Target, a DUF2922 domain-containing protein from Negativicoccus succinicivorans (possibly one domain of it): MKTLQMIFTAGSTTGTLSLREPKDGLTLAAVQAVAQKIATDGVFADVNGKYSEFVKAQMIERTVTELA

Starting nanobody (VHH): QVQLVESGGGLVQAGGSLRLSCAASGSSFYILGVGWYRQAPGKERELVAAIDAGGSTDYADSVKGRFTISRDNAKNTVYLQMNSLKPEDTAVYYCNFEVLEIRGRSLEEYDYWGKGTPVTVSS

Structure prediction before any mutation:
């Protein structure tokens, strides 16, 4: 299972917006443009503050293997 | 939810021009990319032109130099300017918006497709 994480500045710390199972072909440039617009619009916040600046994007892949 | 409104198709003589438009409306969405696809009778749907949120464009070889994709971010509208039209450009043209929608503390990715706009280029 893959998860795209968009990491933002939130006050004195960071916050994360996540997209589970992103489609193939996402580029950093497109993700960054959307994340920057989200930050500029000021539409999302958590207890630490508004998500005001895009920091980075990363892809997290988790694999589960049953013990046999 | 995102709703798409297409316009601009029709019948035109070879060598002529048409401008297709596709406007997206709705709330809480961000556009990752937009594109135009076309499908002629008996053929597979093919990409014509695309532009992503980073500004990168892609064109089918058959339309390079004749077609231009552009967007108006304030109106969430994509345009396809089609110049020097040829009979082989005859097809139904579909716009596609790839978007992110905010759902609670997460994002979800959706593709939205227009209903299709017929374009006929006569010789």
């Amino acid at each position: 299972m893959k998860t795209l994480q968009m990491i933002f500045t939130a006050g004195s710390t960071t916050g994360t917006l996540s997209l589970r199972e992103p489609k193939d072909g996402l580029t950093l440039a497109a993700v960054q443009a959307v994340a920057q617009k989200i930050a500029t619009d000021g539409v999302f916040a958590d207890v630490n503050g508004k998500y005001s600046e895009f920091v980075k994007a990363q892809m997290i892949e988790r694999t589960v293997t049953e013990l046999a | 939810q995102v709703q798409l409104v297409e316009s601009g198709g029709g019948l035109v003589q070879a060598g002529g021009s048409l401008r297709l438009s596709c406007a997206a409306s709705g709330s809480s969405f961000y556009i990752l990319g937009v594109g135009w696809y076309r499908q002629a009778p008996g053929k597979e749907r093919e990409l014509v032109a695309a532009i992503d949120a980073g500004g990168s464009t892609d064109y089918a070889d058959s339309v390079k130099g004749r077609f231009t994709i552009s967007r108006d971010n304030a109106k969430n509208t994509v345009y396809l300017q089609m110049n020097s039209l040829k009979p082989e450009d005859t097809a139904v043209y579909y716009c596609n918006f790839e978007v992110l929608e905010i759902r609670g503390r997460s994002l979800e990715e959706y593709d939205y497709w227009g209903k299709g706009t017929p374009v006929t280029v006569s010789s």

The site combined a target strand (L17, S18, L19), a helical face (A30, V34, K37, I38, D41) and nearby loops (K23, L26, F44). The binder's CDR1 and CDR2 met the helix, while CDR3 lay against the strand. Numbering is sequential along each chain and follows no antibody scheme.

Every structure and binding effect here was computed, and none was measured. Each candidate carried swaps in the binder and was compared with the reference, the best design up to that point.

## Candidate 1: G54M + G104M + L107V

Binder G54 grazed the target helix, and G104 grazed target F44. L107 rested on target L17 and shared a backbone hydrogen bond with S18.

The candidate was a poorer predicted binder, so the starting design stayed. M54 reached target A29 and A33, while M104 gained nothing. V107 kept the backbone bond but traded target L17 for L19. Valine may have covered the strand less well, though the methionines could share the blame.

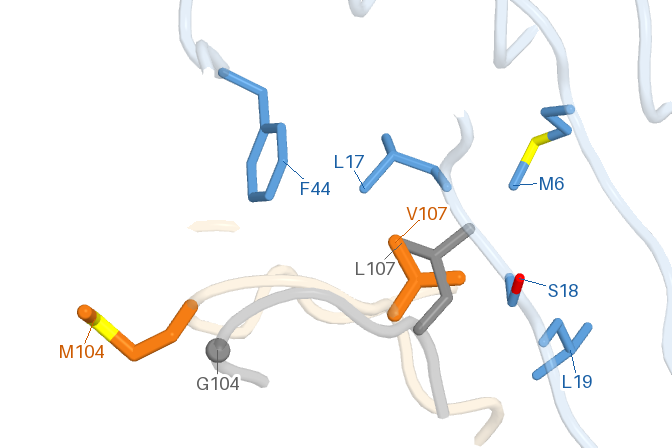
L107V and G104M near target L17, S18, L19 and F44, with old side chains gray, new ones orange and target residues blue. Here and below, any dashes link polar atoms that lie close in one sampled model; a bond that most other predictions lack is treated as absent in the text.

## Candidate 2: S56A + R105H

S56 in CDR2 had no stable target contact, and R105 in CDR3 leaned on target F44.

This pair gave a better predicted binder and became the reference. A56 stayed clear of the target, and H105 only brushed target T16, L17, S18 and F44. Such light contacts did not explain the gain.

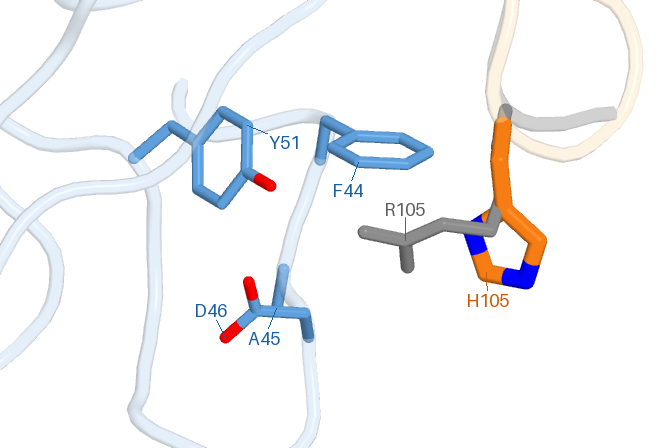
R105H beside target F44, D46 and Y51.

## Candidate 3: V34E + G54A + S106E

The binder's own V34, in CDR1, made no lasting target contact. G54 skimmed target A29, A30 and A33, and S106 skimmed target S18.

The result was a better predicted binder, and all three swaps were carried forward. A54 settled against target A29, E106 lay near target S18 and R20, and E34 remained out of contact. A methyl against the helix or an acid near arginine could have helped.

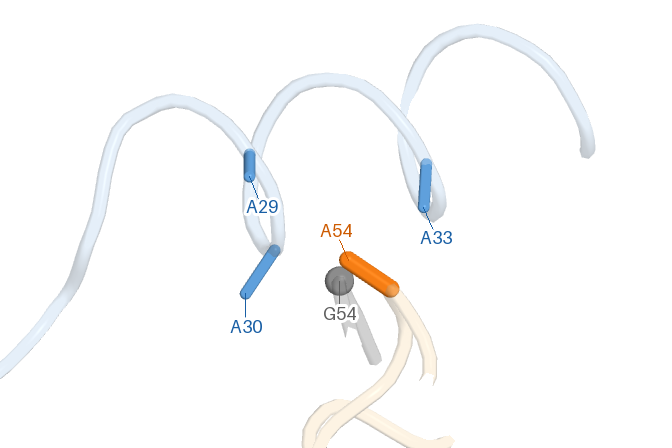
G54A facing target A29, A30 and A33.

## Candidate 4: Y30V + L107I

Binder Y30 spanned target V34, K37, I38, D41 and V43, hydrogen bonding to D41. L107 covered target M6, L17, S18 and L19.

A far poorer predicted binder resulted, and it was dropped. V30 retained only target K37. I107 kept the backbone bond to S18 and its contacts with L17 and L19, but lost M6. Both new side chains branch near the backbone, which probably limited their nonpolar coverage.

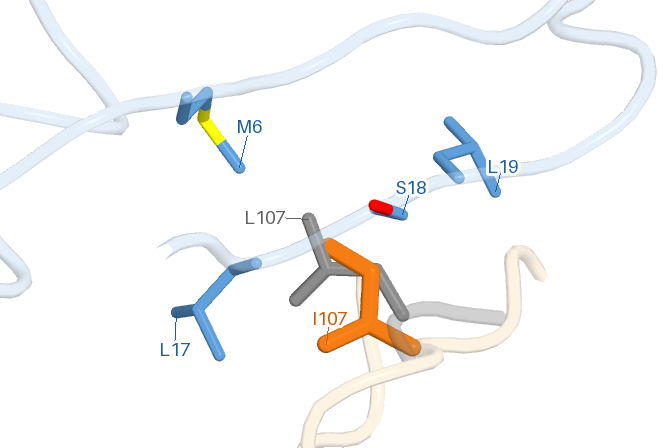
L107I against target M6, L17, S18 and L19.

## Candidate 5: G104I + H105Y

G104 lightly contacted target L17 and F44. In the current reference, H105 lay on target F44 and hydrogen bonded to D46 and Y51, with a backbone bond to S18.

This candidate was a far poorer predicted binder, and the reference held. I104 found no stable partner, and Y105 merely grazed target L17. Tyrosine may have been too large for histidine's polar niche, or the loop may have needed glycine's flexibility.

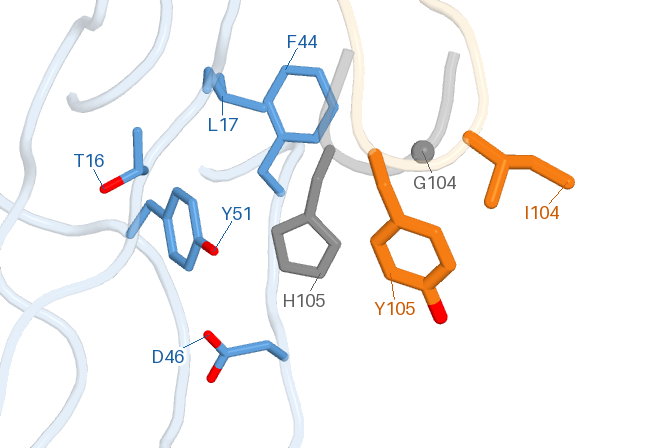
H105Y and G104I near target L17, F44, D46 and Y51.

## Candidate 6: A53F + E109D

A53 in CDR2 sat against target A30. E109 in CDR3 ran along target L19 and K23 and hydrogen bonded to the K23 backbone.

Together the swaps made a far poorer predicted binder and were discarded. F53 met target A33, V34 and K37 instead of A30, while D109 lost the hydrogen bond and kept only faint contact. Aspartate, one methylene shorter, probably fell short, though the bulky ring may also have shifted CDR2.

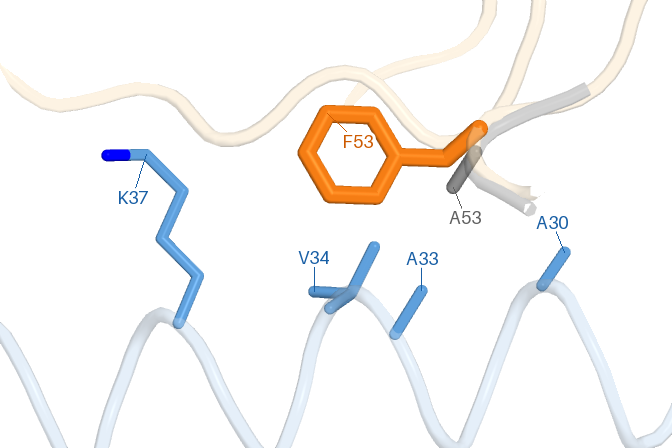
A53F beside target A30, A33, V34 and K37.

## Candidate 7: S28G + E108D

S28 in CDR1 had no persistent target contact, and E108 in CDR3 only brushed target L19.

The candidate was a better predicted binder and took over as the reference. Neither position changed its contacts, so the cause was unclear. An indirect effect on loop shape was possible.

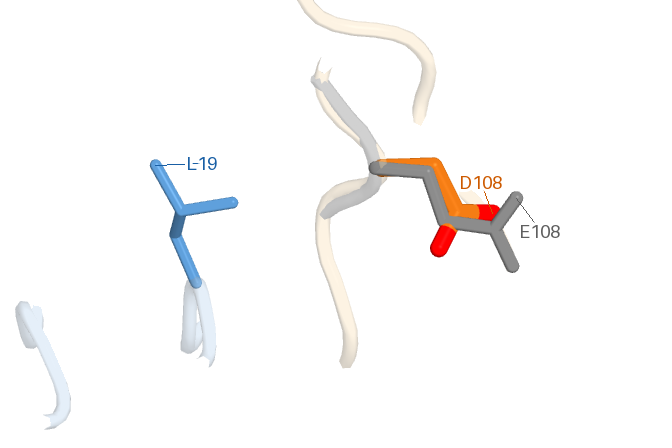
E108D near target L19.

## Candidate 8: G104K + L107R

G104 lay loosely beside target L17 and F44. L107 covered target M6 and L17 through L19, with its backbone bonded to S18.

This was a far poorer predicted binder and was not kept. K104 had no stable partner, and R107 met target L17 and F44. Binder E98 gained target K23, but both backbone bonds to S18 vanished, H105 left target F44 and L32 left target L26. Placing a charge on the nonpolar patch plausibly disturbed the pairing with the strand.

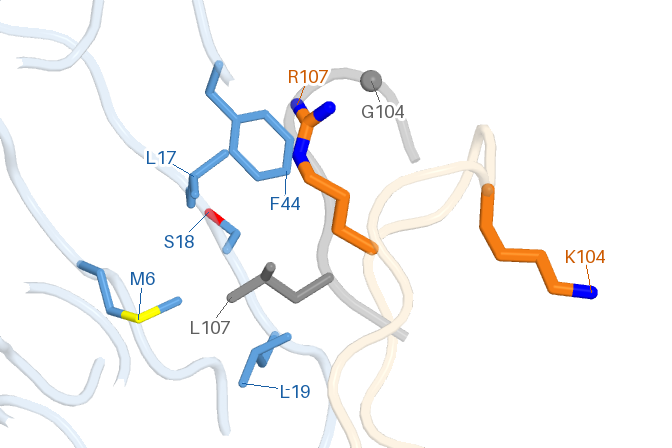
L107R and G104K near target M6, L17, S18, L19 and F44.

## Candidate 9: L100M + D111H

In CDR3, L100 rested on target L19, and D111 formed a salt bridge with target K23.

The reference stayed, as this was a far poorer predicted binder. M100 added target M6 and binder E98 met K23, but H111 made no lasting contact. Binder Y30 and I102 lost contacts, and H105 lost its backbone bond. Removing the salt bridge was a likely cost, though it was not tested alone.

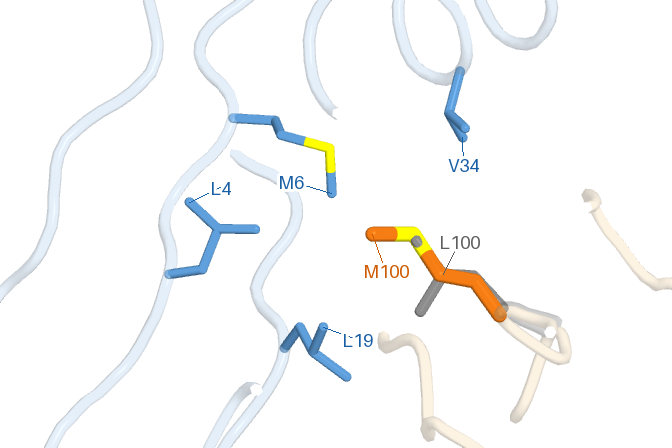
L100M among target L4, M6, L19 and V34.

## Candidate 10: I31V + L32D + L107F

In CDR1, I31 grazed target V34, and L32 nestled against target L26 and V34. L107 occupied the patch around target L17 and L19.

These swaps yielded a far poorer predicted binder and were set aside. V31 and D32 only brushed target V34, which binder Y30 also lost. F107 kept its backbone bond but left target L19 for I38 and F44. New contacts from H105 did not compensate. An acid facing nonpolar residues was probably costly, and the ring may have displaced CDR3.

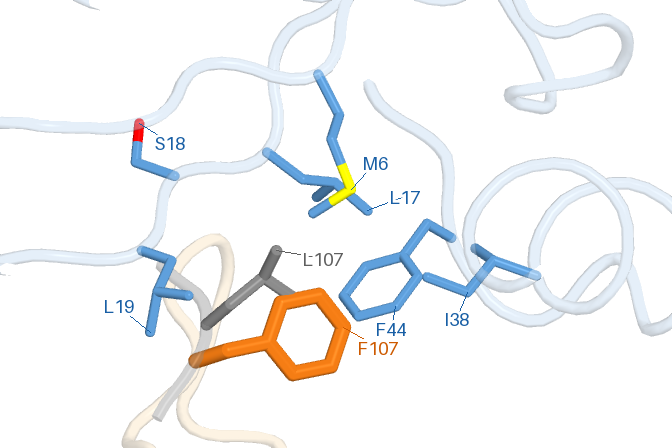
L107F among target M6, L17, L19, I38 and F44.

## Candidate 11: E106T + E109Y

In this reference, E106 formed a salt bridge with target R20. E109 lay along target L19 and K23, bonded to the K23 backbone.

The pair was a far poorer predicted binder, leaving the reference unchanged. Y109 kept those contacts and added target P22. However, T106 lost the bridge to R20, and binder D111 lost its bridge to K23. The extra aromatic contact apparently could not replace the charge pairs.

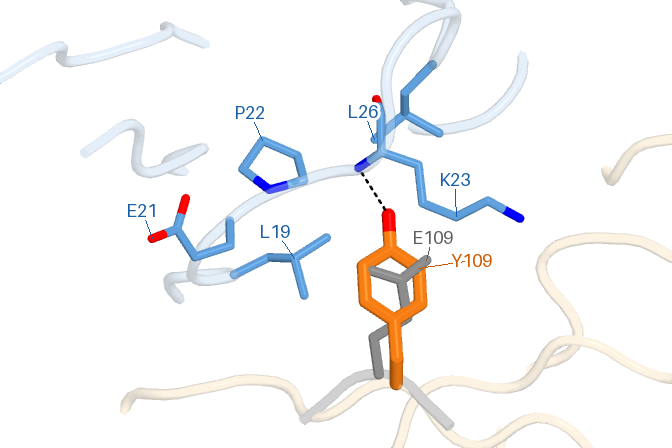
E109Y beside target L19, P22 and K23.

## Candidate 12: L32I + E106K + L107M

L32 contacted target L26 and V34, E106 paired with target R20, and L107 covered the target strand.

The outcome was a far poorer predicted binder, and no swap was kept. I32 added target A30, and M107 preserved leucine's contacts, but K106 lost the salt bridge. Binder Y30, L100 and H105 each lost a nonpolar contact. Reversing the charge beside R20 was a plausible cause.

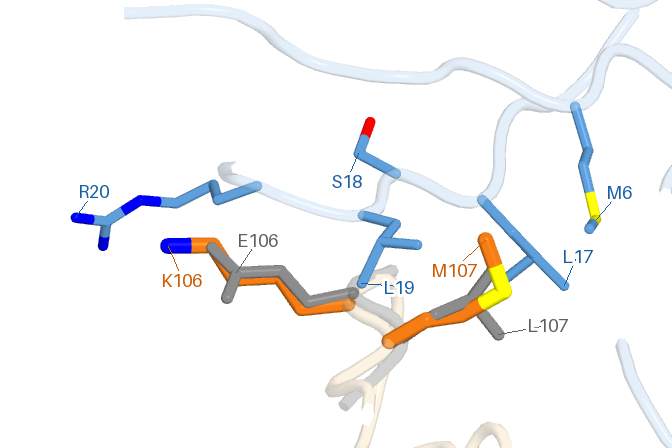
L107M and E106K along target L17, S18, L19 and R20.

## Candidate 13: H105L + E109W

H105 touched target F44 and hydrogen bonded to S18, D46 and Y51. E109 contacted target L19 and K23, bonding to the latter's backbone.

This candidate was a poorer predicted binder and went no further. L105 kept F44 and the S18 backbone bond but lost the bonds to D46 and Y51. W109 spread onto target P22 and L26 without the K23 bond. Added nonpolar surface seemed a poor exchange for hydrogen bonds.

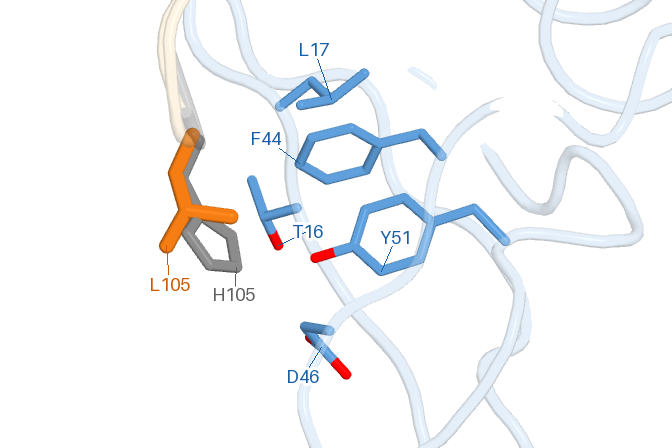
H105L near target F44, D46 and Y51.

## Candidate 14: L32P + I102L

L32 lay against target L26 and V34, and I102 in CDR3 against target I38 and F44.

A poorer predicted binder emerged, so the reference stood. P32 kept both partners, while L102 traded target I38 for L17. Binder L107 lost its packing against L17 and S18, suggesting that the leucines competed for space. Proline may also have strained CDR1.

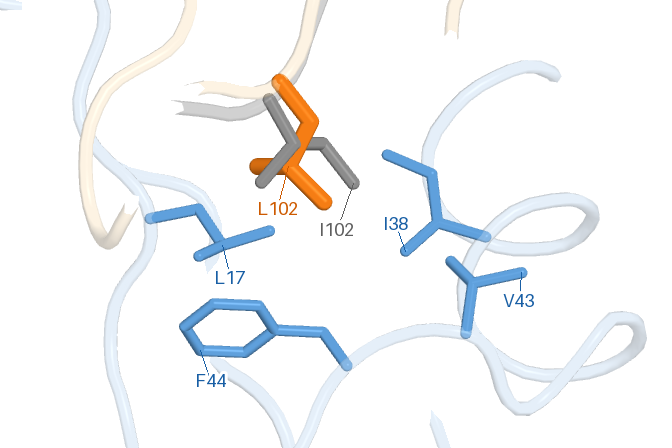
I102L among target L17, I38, V43 and F44.

## Candidate 15: Y30L + E98S

Binder Y30 covered target V34, K37, I38 and V43 and hydrogen bonded to D41. E98 in CDR3 just reached target K23.

The candidate was a roughly equal predicted binder, and the reference was retained. L30 kept V34, K37 and I38 but lost V43 and the hydrogen bond, while S98 had no stable contact. Set beside the valine in candidate 4, this suggested that covering the helix mattered more than bonding to D41.

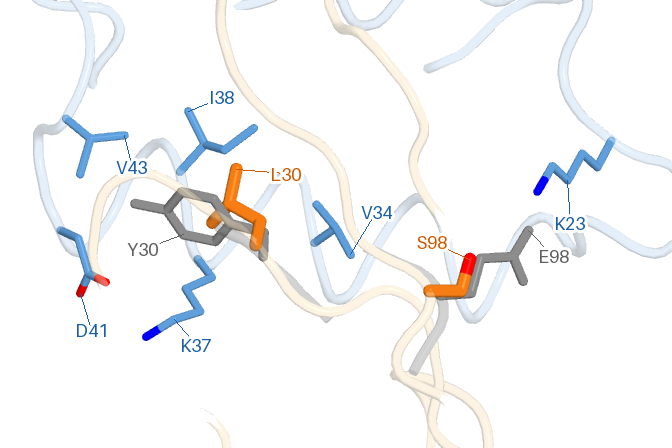
Y30L and E98S with target K23, V34, K37, I38 and D41.

## Candidate 16: L100Y + H105R

L100 touched target L19, while H105 engaged target S18, F44, D46 and Y51.

The swaps produced a poorer predicted binder and were dropped. Y100 reached target V34 as binder Y30 lost it, and A53 lost target A30. R105 kept only the backbone bond to S18. In line with candidate 2, histidine seemed to suit this position better than arginine, although Y100 may also have crowded CDR1.

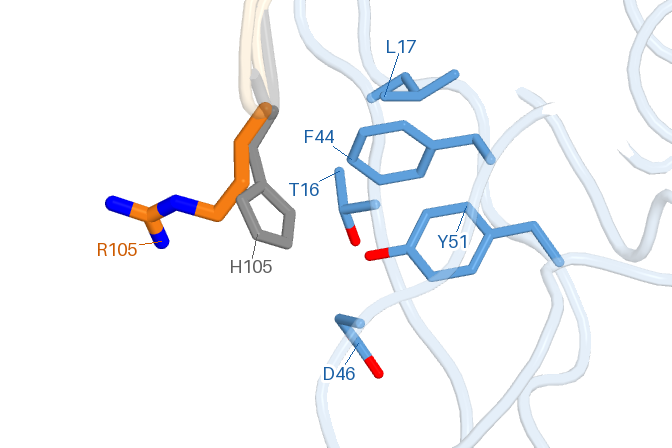
H105R beside target F44, D46 and Y51.

## Candidate 17: L32I + G104Y

L32 rested against target L26 and V34, and G104 skimmed target L17 and F44.

This made a poorer predicted binder, which was not adopted. I32 added target V31, while Y104 gained nothing for its bulk. Binder L100 lost target L19, and H105 touched D46 but no longer hydrogen bonded to it. Every candidate replacing G104 fared worse, hinting that the loop favored glycine, but each carried other swaps.

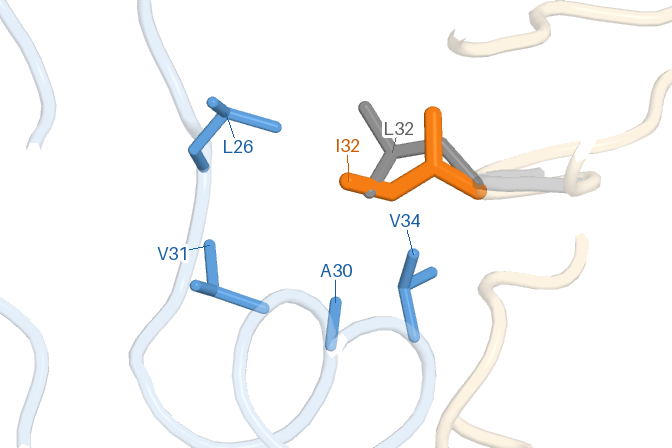
L32I among target L26, A30, V31 and V34.

## Candidate 18: E106R + E109Q

E106 bridged to target R20, and E109 lay along target L19 and K23, bonded to the K23 backbone.

The result was a poorer predicted binder, and the reference remained. Q109 reproduced glutamate's contacts, but R106 lost the salt bridge and H105 lost its bond to target D46. As with threonine and lysine at 106, the missing acid was a likely cause.

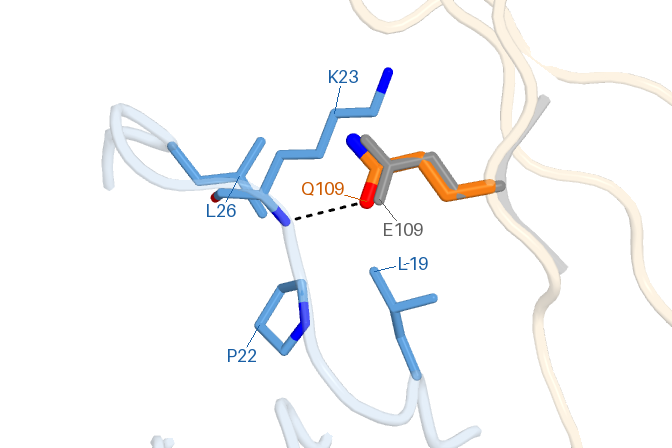
E109Q beside target L19, P22, K23 and L26.

## The final design and what the target wanted

Candidate 7 was the best overall and a far better predicted binder than the start. It carried S28G + V34E + G54A + S56A + R105H + S106E + E108D.

Final sequence: QVQLVESGGGLVQAGGSLRLSCAASGSGFYILGEGWYRQAPGKERELVAAIDAAGATDYADSVKGRFTISRDNAKNTVYLQMNSLKPEDTAVYYCNFEVLEIRGHELDEYDYWGKGTPVTVSS

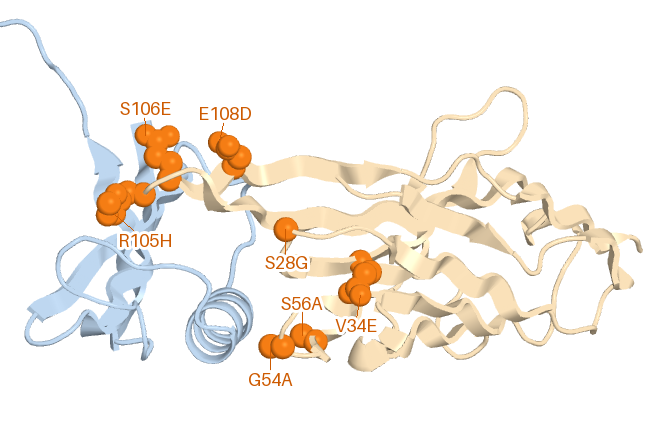
The whole final complex, with the target pale blue, the binder pale orange and side chains that differ from the start as orange spheres.

Because swaps always came in groups, preferences at single positions remained inferences. Along the target strand, the predictions favored backbone pairing of binder positions 105 and 107 with S18. Histidine at 105 also reached target F44, D46 and Y51, while leucine at 107 covered M6, L17 and L19, supported by the binder's nonpolar L100 and I102. Acids were favored at 106 and 111, facing target R20 and K23, as was a side chain at 109 long enough to bond to the K23 backbone, such as glutamate.

On the helix, the predictions favored tyrosine or leucine at binder position 30, leucine at 32, and small alanines at 53 and 54. They disfavored charge at 32 or 107, bulk at 104, shortening to valine at 30 or aspartate at 109, and larger side chains that added contact at the expense of hydrogen bonds or salt bridges.